The starting design is an antibody Fv directed at the dihydrolipoamide acyltransferase (E2) component of a Novosphingobium pyruvate/2-oxoglutarate dehydrogenase complex.

Starting design: VH: EVQLQQSGAEIVRSGASVKLSCAASGFDVSSVNIHWVKQRPEQGLEWIGWILISAGLTAYAPKFQGKATMTADTSSNTAYLQLSRLTSEDTAVYFCNGALILGKNDLELYWGQGTTLTVSS VL: DVLMTQTPLSLPVSLGDQASISCRSSQSLLDSEGNNYLEWYLQKPGQSPKLLIYKASIRASGVPDRFSGSGSGTDFTLKISRVEAEDLGVYYCFQGRHSPLTFGGGTKLEIK

Target, possibly a single domain: MAVEILLPQTTPTAQRDRVTRWFAHDGDTVREGEPLFALESGNNTIAAPASGVLKINASSDASYEVGTVLGYID

A model of the two together, with the target as the first chain:
């Protein structure tokens, strides 16, 4: 029942974005609604979509296409 | 054909809540970020936020946190904007939009036609 | 919040004129790769906004080549080489670099 963390379209025209940082570490327990990662464009902080254990697939300071699975919460 | 069809005009009393709809045709509402924009005649355009239902993600401009709640229903292929504790400041036209990404530097951005909300005292 | 200042507020033209609209942001809209998070929209009376330009200079699908965007950092310009009747309406610039996302106040392109 893992919740996938997808790279969102933070502006109406974004096709790619840069993950500037994660606010938690791989393996941390996170809570729904807490700051989870930052993107360079738009709203710079994305909240965790669920509570659980974070698994990070996407390194910080790199660009990805909108819709890329950045990680998941289990 | 691809379109976003918004609900009809609403007149709602001050202090109440309202739920505005944005129905997608020609694509799944779950597959795109749906953005919401507020327009008042003398105030121009304001960005409310976006929802990506497939990922369970939302973001709100700070001004709209606590005022607006964005949801979507995949079975009806419809995104919703709920506005609470209405005041005269909420009287506006509300738009939804979503983009279909067709390739590198190739996207089509679709807007709903807008819903006029009037908050009466 | 990033202020987006458009000039002029109203731009009267004759059909066939060149038109130029300015947008200045209170903070740089450049990202770490040199992309500008600046968009231009046209809203005709009674209609929803329509995307014209994104990333400061890229025309959206279906937008005629008489529209061009330029500028970088804090100063941006939208030009219309020969104004047609269908171009009349209110133009908005929009920034996507900084939270919260903000629009300019609008420039009304209208007949003299």
């Amino acid at each position: 029942m893992a919740v996938e963390i997808l790279l969102p379209q933070t502006t109406p025209t974004a096709q790619r974005d840069r993950v500037t940082r994660w606010f938690a570490h791989d393996g941390d327990t996170v809570r729904e609604g807490e700051p989870l990662f930052a993107l360079e464009s738009g709203n710079n902080t994305i909240a965790a979509p669920a509570s659980g254990v974070l698994k990070i697939n996407a390194s910080s300071d790199a660009s990805y296409e909108v819709g890329t699975v950045l990680g998941y919460i289990d | 054909e691809v379109q976003l069809q918004q609900s009809g005009a609403e007149i709602v009393r001050s202090g109440a809540s309202v739920k505005l709809s944005c129905a997608a045709s020609g694509f799944d509402v779950s597959s795109v970020n749906i953005h919401w924009v507020k327009q008042r005649p003398e105030q121009g355009l304001e960005w409310i936020g976006w929802i990506l239902i497939s990922a369970g993600l939302t973001a709100y401009a700070p001004k709209f946190q606590g005022k607006a709640t964005m949801t979507a229903d995949t079975s009806s292929n419809t995104a919703y904007l709920q506005l609470s504790r209405l005041t005269s400041e909420d009287t506006a036209v509300y738009f939804c939009n979503g983009a279909l990404i067709l390739g590198k530097n190739d996207l089509e951005l679709y807007w709903g036609q807008g819903t006029t909300l009037t908050v009466s005292s | 919040d990033v202020l987006m200042t458009q000039t002029p507020l109203s731009l009267p033209v004759s059909l066939g004129d060149q038109a130029s609209i300015s947008c200045r942001s209170s903070q740089s809209l450049l990202d770490s790769e040199g992309n500008n998070y600046l968009e231009w929209y046209l809203q005709k009376p009674g209609q929803s906004p329509k995307l014209l330009i994104y990333k400061a200079s890229i025309r959206a699908s279906g937008v005629p080549d008489r529209f061009s965007g330029s500028g970088s950092g804090t100063d941006f310009t939208l030009k219309i080489s020969r104004v047609e009747a269908e171009d009349l309406g209110v133009y908005y610039c929009f920034q996507g670099r900084h939270s919260p996302l903000t629009f300019g106040g609008g420039t009304k392109l209208e007949i003299k």

Numbering is sequential along each chain. Binder residues are prefixed VH or VL, and all others belong to the target.

VH lies along the loop from P8 to Q15, while VL faces the turn from E40 to G42 and nearby R18. The chains meet around T11, P12 and T13. All structures and effects here come from computation, not experiment.

Problem 1. VH D106 grazes Q15, and VL S32 hydrogen-bonds to R18 and E40. Suppose VH D106W + VL S32P were introduced. What would happen to binding?

Solution. It would probably weaken. Tryptophan adds little at Q15, and proline only brushes R18 and E40. Proline lacks both a hydroxyl and a backbone NH, a plausible cause, though neither replacement is tested alone.

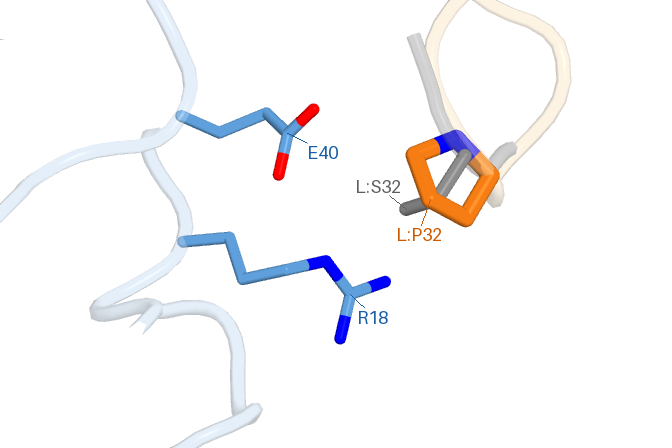
VL S32P beside R18 and E40, with the old side chain gray, the new one orange and target residues blue. In every panel, a dashed line is a polar contact in that particular model; the text follows the consensus of the predictions, so the two can differ.

Problem 2. VH L109 rests against P12, and VL S32 bonds to R18 and E40. If I introduce VH L109I + VL S32G, does binding go down?

Solution. Yes, it is predicted to drop sharply. No reliable pose emerges, so a lost hydroxyl or a poorer fit against P12 can only be suspected.

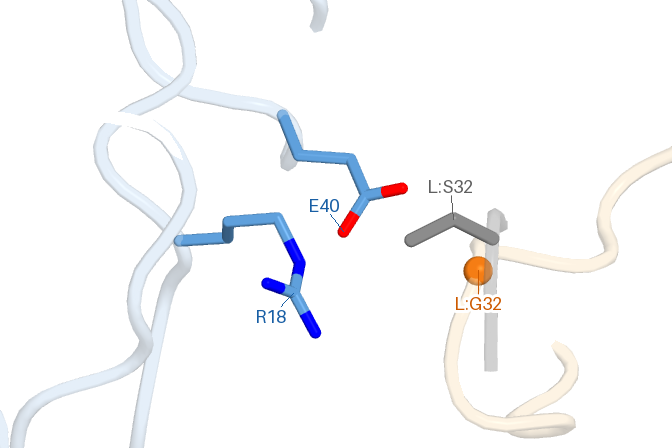
VL S32G with R18 and E40.

Problem 3. VH D106 grazes Q15, and VL D31 lies against the similarly charged E40. How is the thermodynamic favourability of binding affected by VH D106L + VL D31A?

Solution. It is computed to be about the same, and the working design, the best so far, stays. Leucine hardly reaches Q15, while alanine meets E40 without repulsion. E40 gains a hydrogen bond from VL Y37 but loses its salt bridge to VL R97, so the effects may cancel.

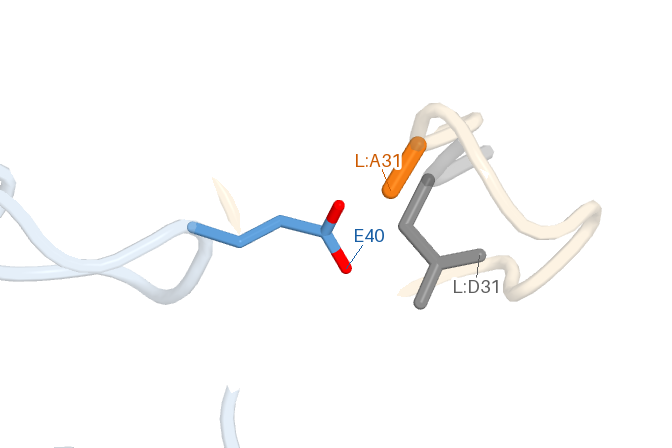
VL D31A with E40.

Problem 4. VH W50 covers P8, T10 and I46, while VL S99 skims G42, N43 and N44. Suppose we make VH W50N + VL S99L. What happens?

Solution. Binding likely weakens. Leucine settles against G42 and N44, but asparagine keeps only a faint touch on T10, and VH H35 loses its bond to Q9. Losing the broad aromatic surface may matter, as may the added VL bulk.

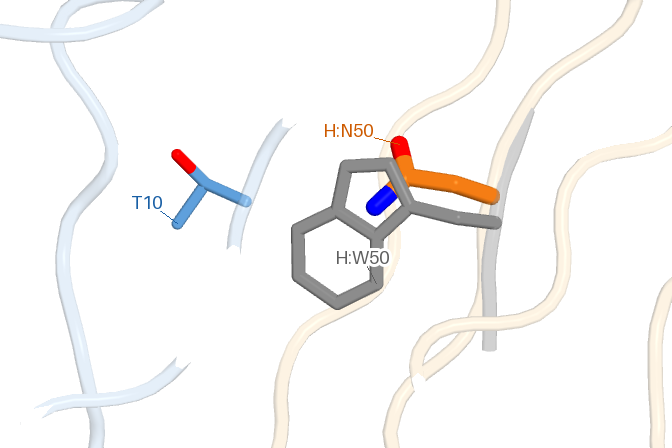
VH W50N with T10, the old binder overlaid on the new pose.

Problem 5. VH L52 sits against P8. If I introduce VH L52P, does binding go down?

Solution. Yes, predicted binding drops. Proline makes no lasting contact, VH A55 leaves L6, and VH L57 leaves P8. The rigid ring probably reshapes CDR-H2, outweighing a new bond from VH W50 to T10.

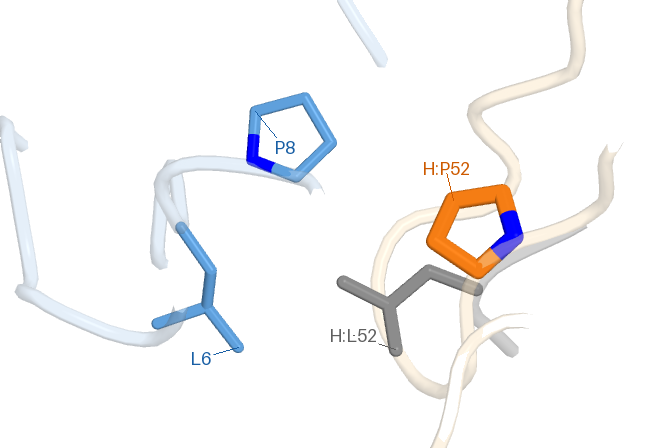
VH L52P with L6 and P8.

Problem 6. VL S99, in CDR-L3, skims G42, N43 and N44. How does VL S99G affect the favourability of binding?

Solution. It is predicted to go up, and the replacement enters the working design. Glycine forms a backbone-to-backbone hydrogen bond with G42, perhaps because its flexibility and small size let the loops approach comfortably.

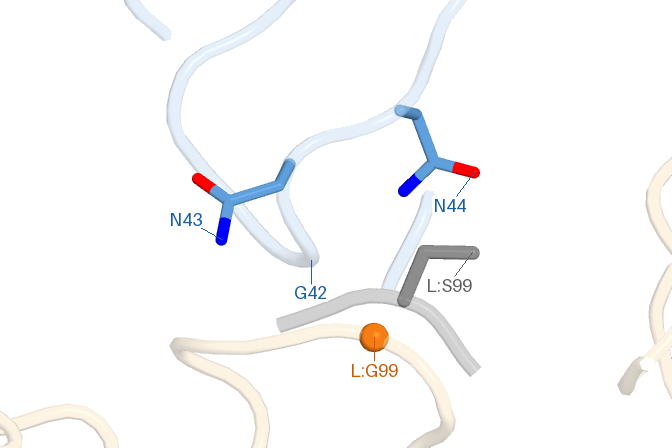
VL S99G with G42, N43 and N44.

Problem 7. VH W50 covers P8, T10 and I46, and VH L107 lies against T13 and Q15. Suppose VH W50K + VH L107F were introduced. What would binding do?

Solution. It would probably weaken greatly. The pose is too uncertain to read, though lysine would plausibly bury a charge on a largely nonpolar patch, and phenylalanine might crowd its neighbours.

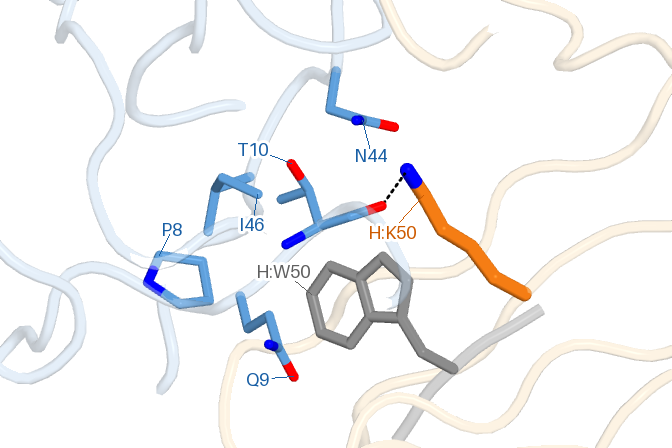
VH W50K with P8, Q9, T10, N44 and I46.

Problem 8. VH T58 has no stable target contact, and VL D31 sits near E40. If I introduce VH T58S + VL D31N, does binding go down?

Solution. No, it is expected to rise, and both replacements are kept. Serine still makes no lasting contact, and asparagine just brushes E40. VL S32 now rests on R18, and VL Y37 bonds to the R16 backbone. Relief of charge repulsion is a reasonable guess, but the pair is not separated, and trial 3 removes the same charge without net gain.

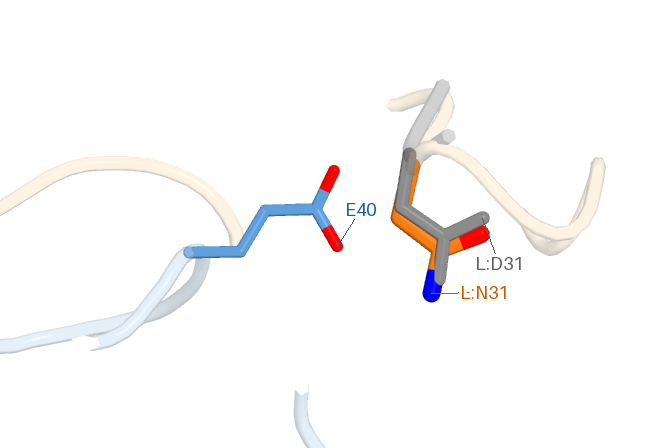
VL D31N with E40.

Problem 9. VH H35 bonds to the Q9 backbone and touches T11 and P12. VL R97 makes a salt bridge with E40 and a backbone bond with G42. How is favourability affected by VH H35F + VL R97Y?

Solution. It is essentially unaffected in the model, so neither is kept. Phenylalanine lies along Q9 to P12, while tyrosine hydrogen-bonds to E40 and keeps the G42 bond. These contacts may offset the losses, which include VL F94 on P12 and VL G96 on G42.

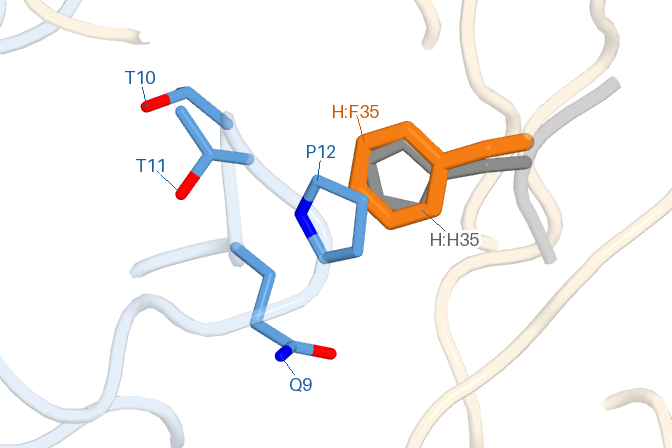
VH H35F with Q9, T10, T11 and P12.

Problem 10. In CDR-H3, VH I101 meets Q15 and V66, and VH L109 meets P12. Suppose we make VH I101L + VH L109W. What happens?

Solution. Binding likely falls steeply. Tryptophan reaches P12 and T13, but leucine leaves V66 and scarcely meets Q15. VH G103 and VH N105 lose their backbone bonds to Q15, and VH H35 its bond to Q9, suggesting that the new shapes displace the loop.

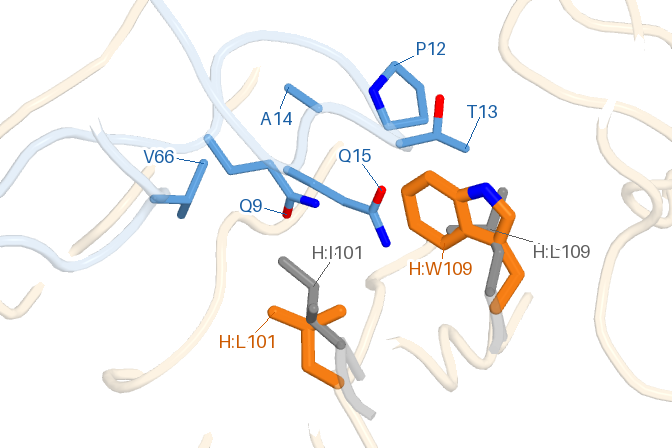
VH I101L + VH L109W with Q9, P12, T13, A14, Q15 and V66.

Problem 11. VH D106 grazes Q15, and VL G99 bonds to the G42 backbone. If I introduce VH D106L + VL G99L, does binding go down?

Solution. Yes, a large drop is predicted. VH L106 still grazes Q15, and VL L99 keeps the bond while pressing on G42, so the contacts offer no clear explanation. Trials 3 and 6 cast suspicion on the loss of glycine.

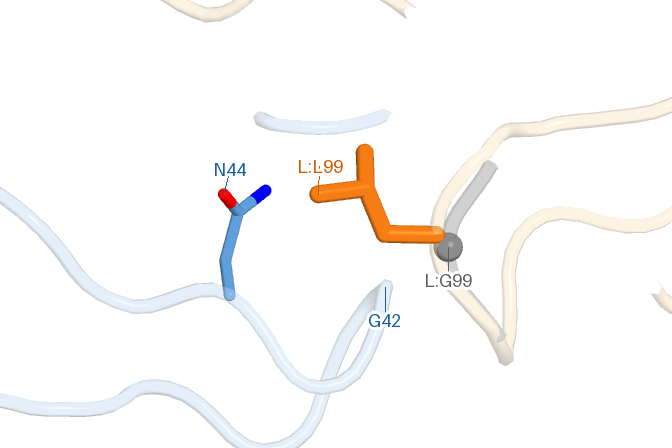
VL G99L with G42 and N44.

Problem 12. VH G103 and VL G96 bond through their backbones to Q15 and G42, respectively. How does favourability respond to VH G103L + VL G96F?

Solution. It is computed to fall a long way, with no dependable pose. One or both sites may lack room for a large side chain.

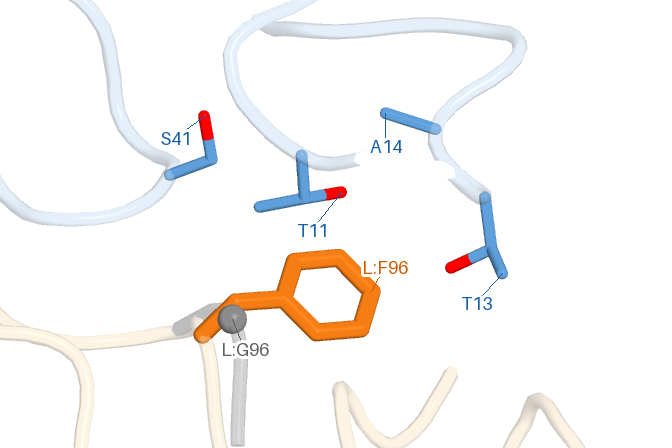
VL G96F with T11, T13, A14 and S41.

Problem 13. VH L52 sits against P8, while VL Y37 touches S41 and bonds to the R16 backbone. Suppose VH L52E + VL Y37Q were introduced. What would happen to binding?

Solution. It would likely improve, and both join the working design. Glutamate retains the P8 contact, unlike proline, and glutamine hydrogen-bonds to S41. VH H35, VL E33 and VH L107 gain contact with T10, R16 and Q15, respectively, though VH A55 leaves L6. Together the replacements may allow closer seating.

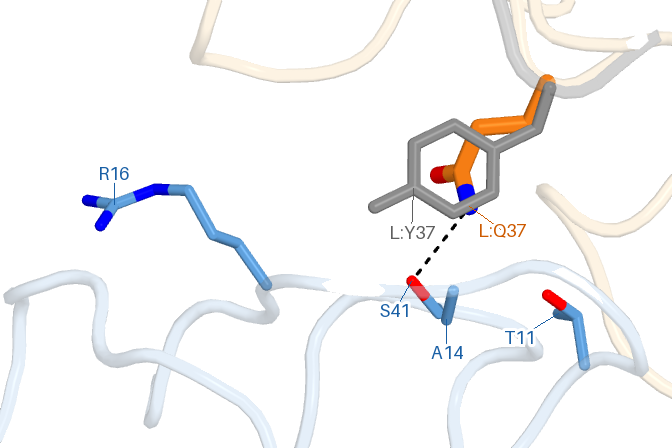
VL Y37Q with T11, A14, R16 and S41.

Problem 14. VH L57 nestles among P8, I46 and P49, and the VH N105 backbone bonds to Q15. If I introduce VH L57I + VH N105D, does binding go down?

Solution. No, it is predicted to hold steady, and neither is adopted. The same contacts persist, presumably because isoleucine is similarly hydrophobic and aspartate offers the same backbone.

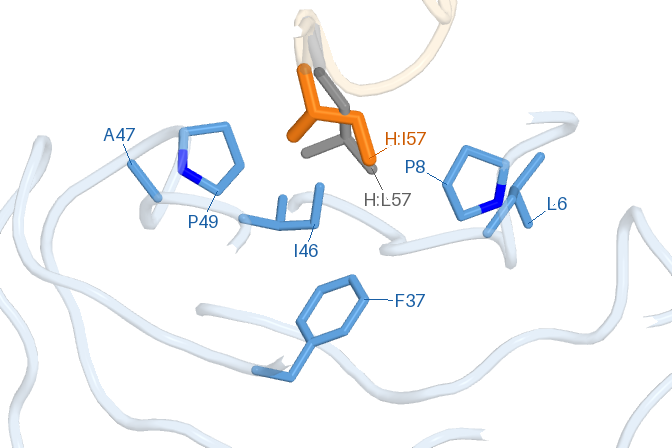
VH L57I with L6, P8, F37, I46, A47 and P49.

Problem 15. VH S54 brushes L6, and VL L101 rests on T11. How is favourability affected by VH S54N + VL L101R?

Solution. It goes down in the model. Asparagine has no stable contact, while arginine touches T10 and T11 and hydrogen-bonds to T10. Burying its charge may cost more than the bonding repays.

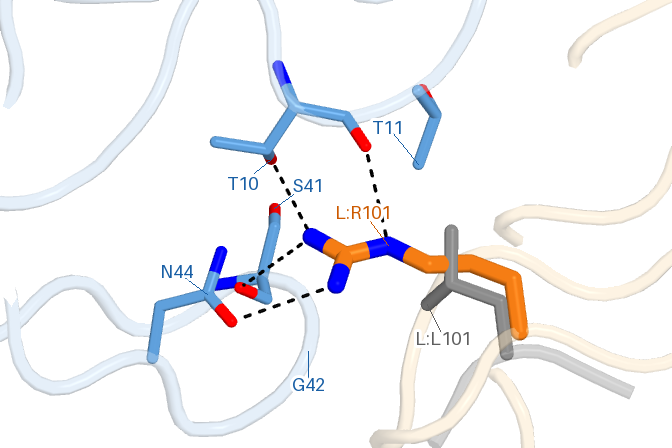
VL L101R with T10, T11, S41, G42 and N44.

Problem 16. VH N33 bonds to the Q9 backbone, and VH L57 meets P8, I46 and P49. Suppose we make VH N33S + VH L57I. What happens to binding?

Solution. Little change is predicted, and the working design stays. Both positions keep their contacts, and the backbones of VH S33 and VH A99 add bonds to Q9. These may merely replace bonds to water.

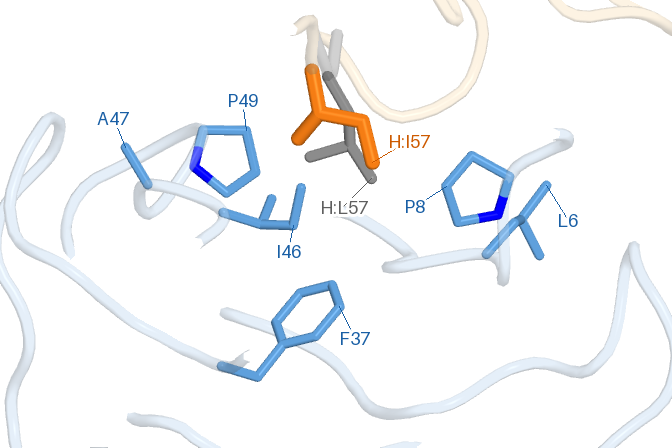
VH L57I amid L6, P8, F37, I46, A47 and P49.

Problem 17. VH K104 skims Q15, and VL L101 rests on T11. If I introduce VH K104F + VL L101R, does binding go down?

Solution. Yes, it is expected to drop. Phenylalanine only skims Q15, while arginine bonds to T10, S41 and N44. As in trial 15, arginine finds no acidic partner on the target, which again suggests a cost for buried charge.

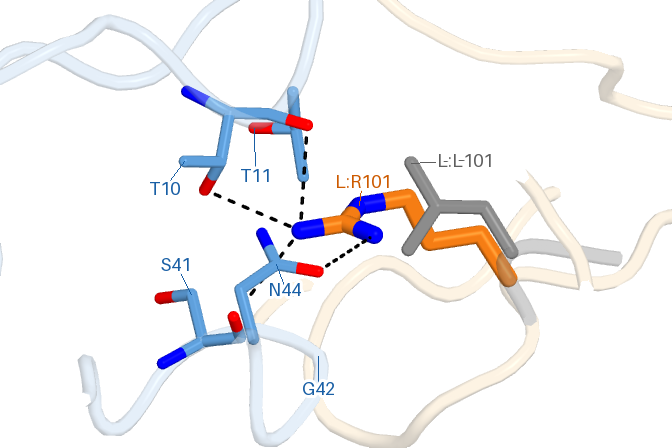
VL L101R amid T10, T11, S41, G42 and N44.

The best design overall is the working design from trial 13, carrying VH L52E + VH T58S + VL D31N + VL Y37Q + VL S99G. It is predicted to bind far better than the start, with a confidently modelled interface.

Final design: VH: EVQLQQSGAEIVRSGASVKLSCAASGFDVSSVNIHWVKQRPEQGLEWIGWIEISAGLSAYAPKFQGKATMTADTSSNTAYLQLSRLTSEDTAVYFCNGALILGKNDLELYWGQGTTLTVSS VL: DVLMTQTPLSLPVSLGDQASISCRSSQSLLNSEGNNQLEWYLQKPGQSPKLLIYKASIRASGVPDRFSGSGSGTDFTLKISRVEAEDLGVYYCFQGRHGPLTFGGGTKLEIK

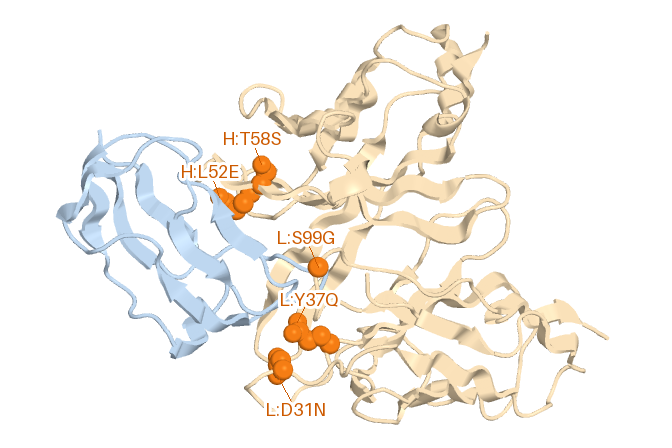
The final complex, with the target pale blue, the binder pale orange and side chains that differ from the start as orange spheres.

Along P8 to Q15 and the adjoining nonpolar patches, the predictions favour aromatic VH W50 and aliphatic side chains at VH 57, VH 101, VH 107, VH 109 and VL 101. VH 52 can be leucine or glutamate, either of which reaches P8. Hydrogen bonds complete the grip, from VH N33 and VH H35 to Q9, VL E39 to T13, and the CDR-H3 backbone to Q15.

Around E40 to G42, they favour neutral polar residues (VL N31, VL S32 and VL Q37) and glycines at VL 96 and VL 99 that meet G42 backbone to backbone. They argue against proline at VH 52 and, on the evidence of paired replacements, against losing VH W50 or VL S32, enlarging VH L109 or the contacting glycines, and placing arginine at VL 101. Extra hydrogen bonds alone do not ensure better predicted binding.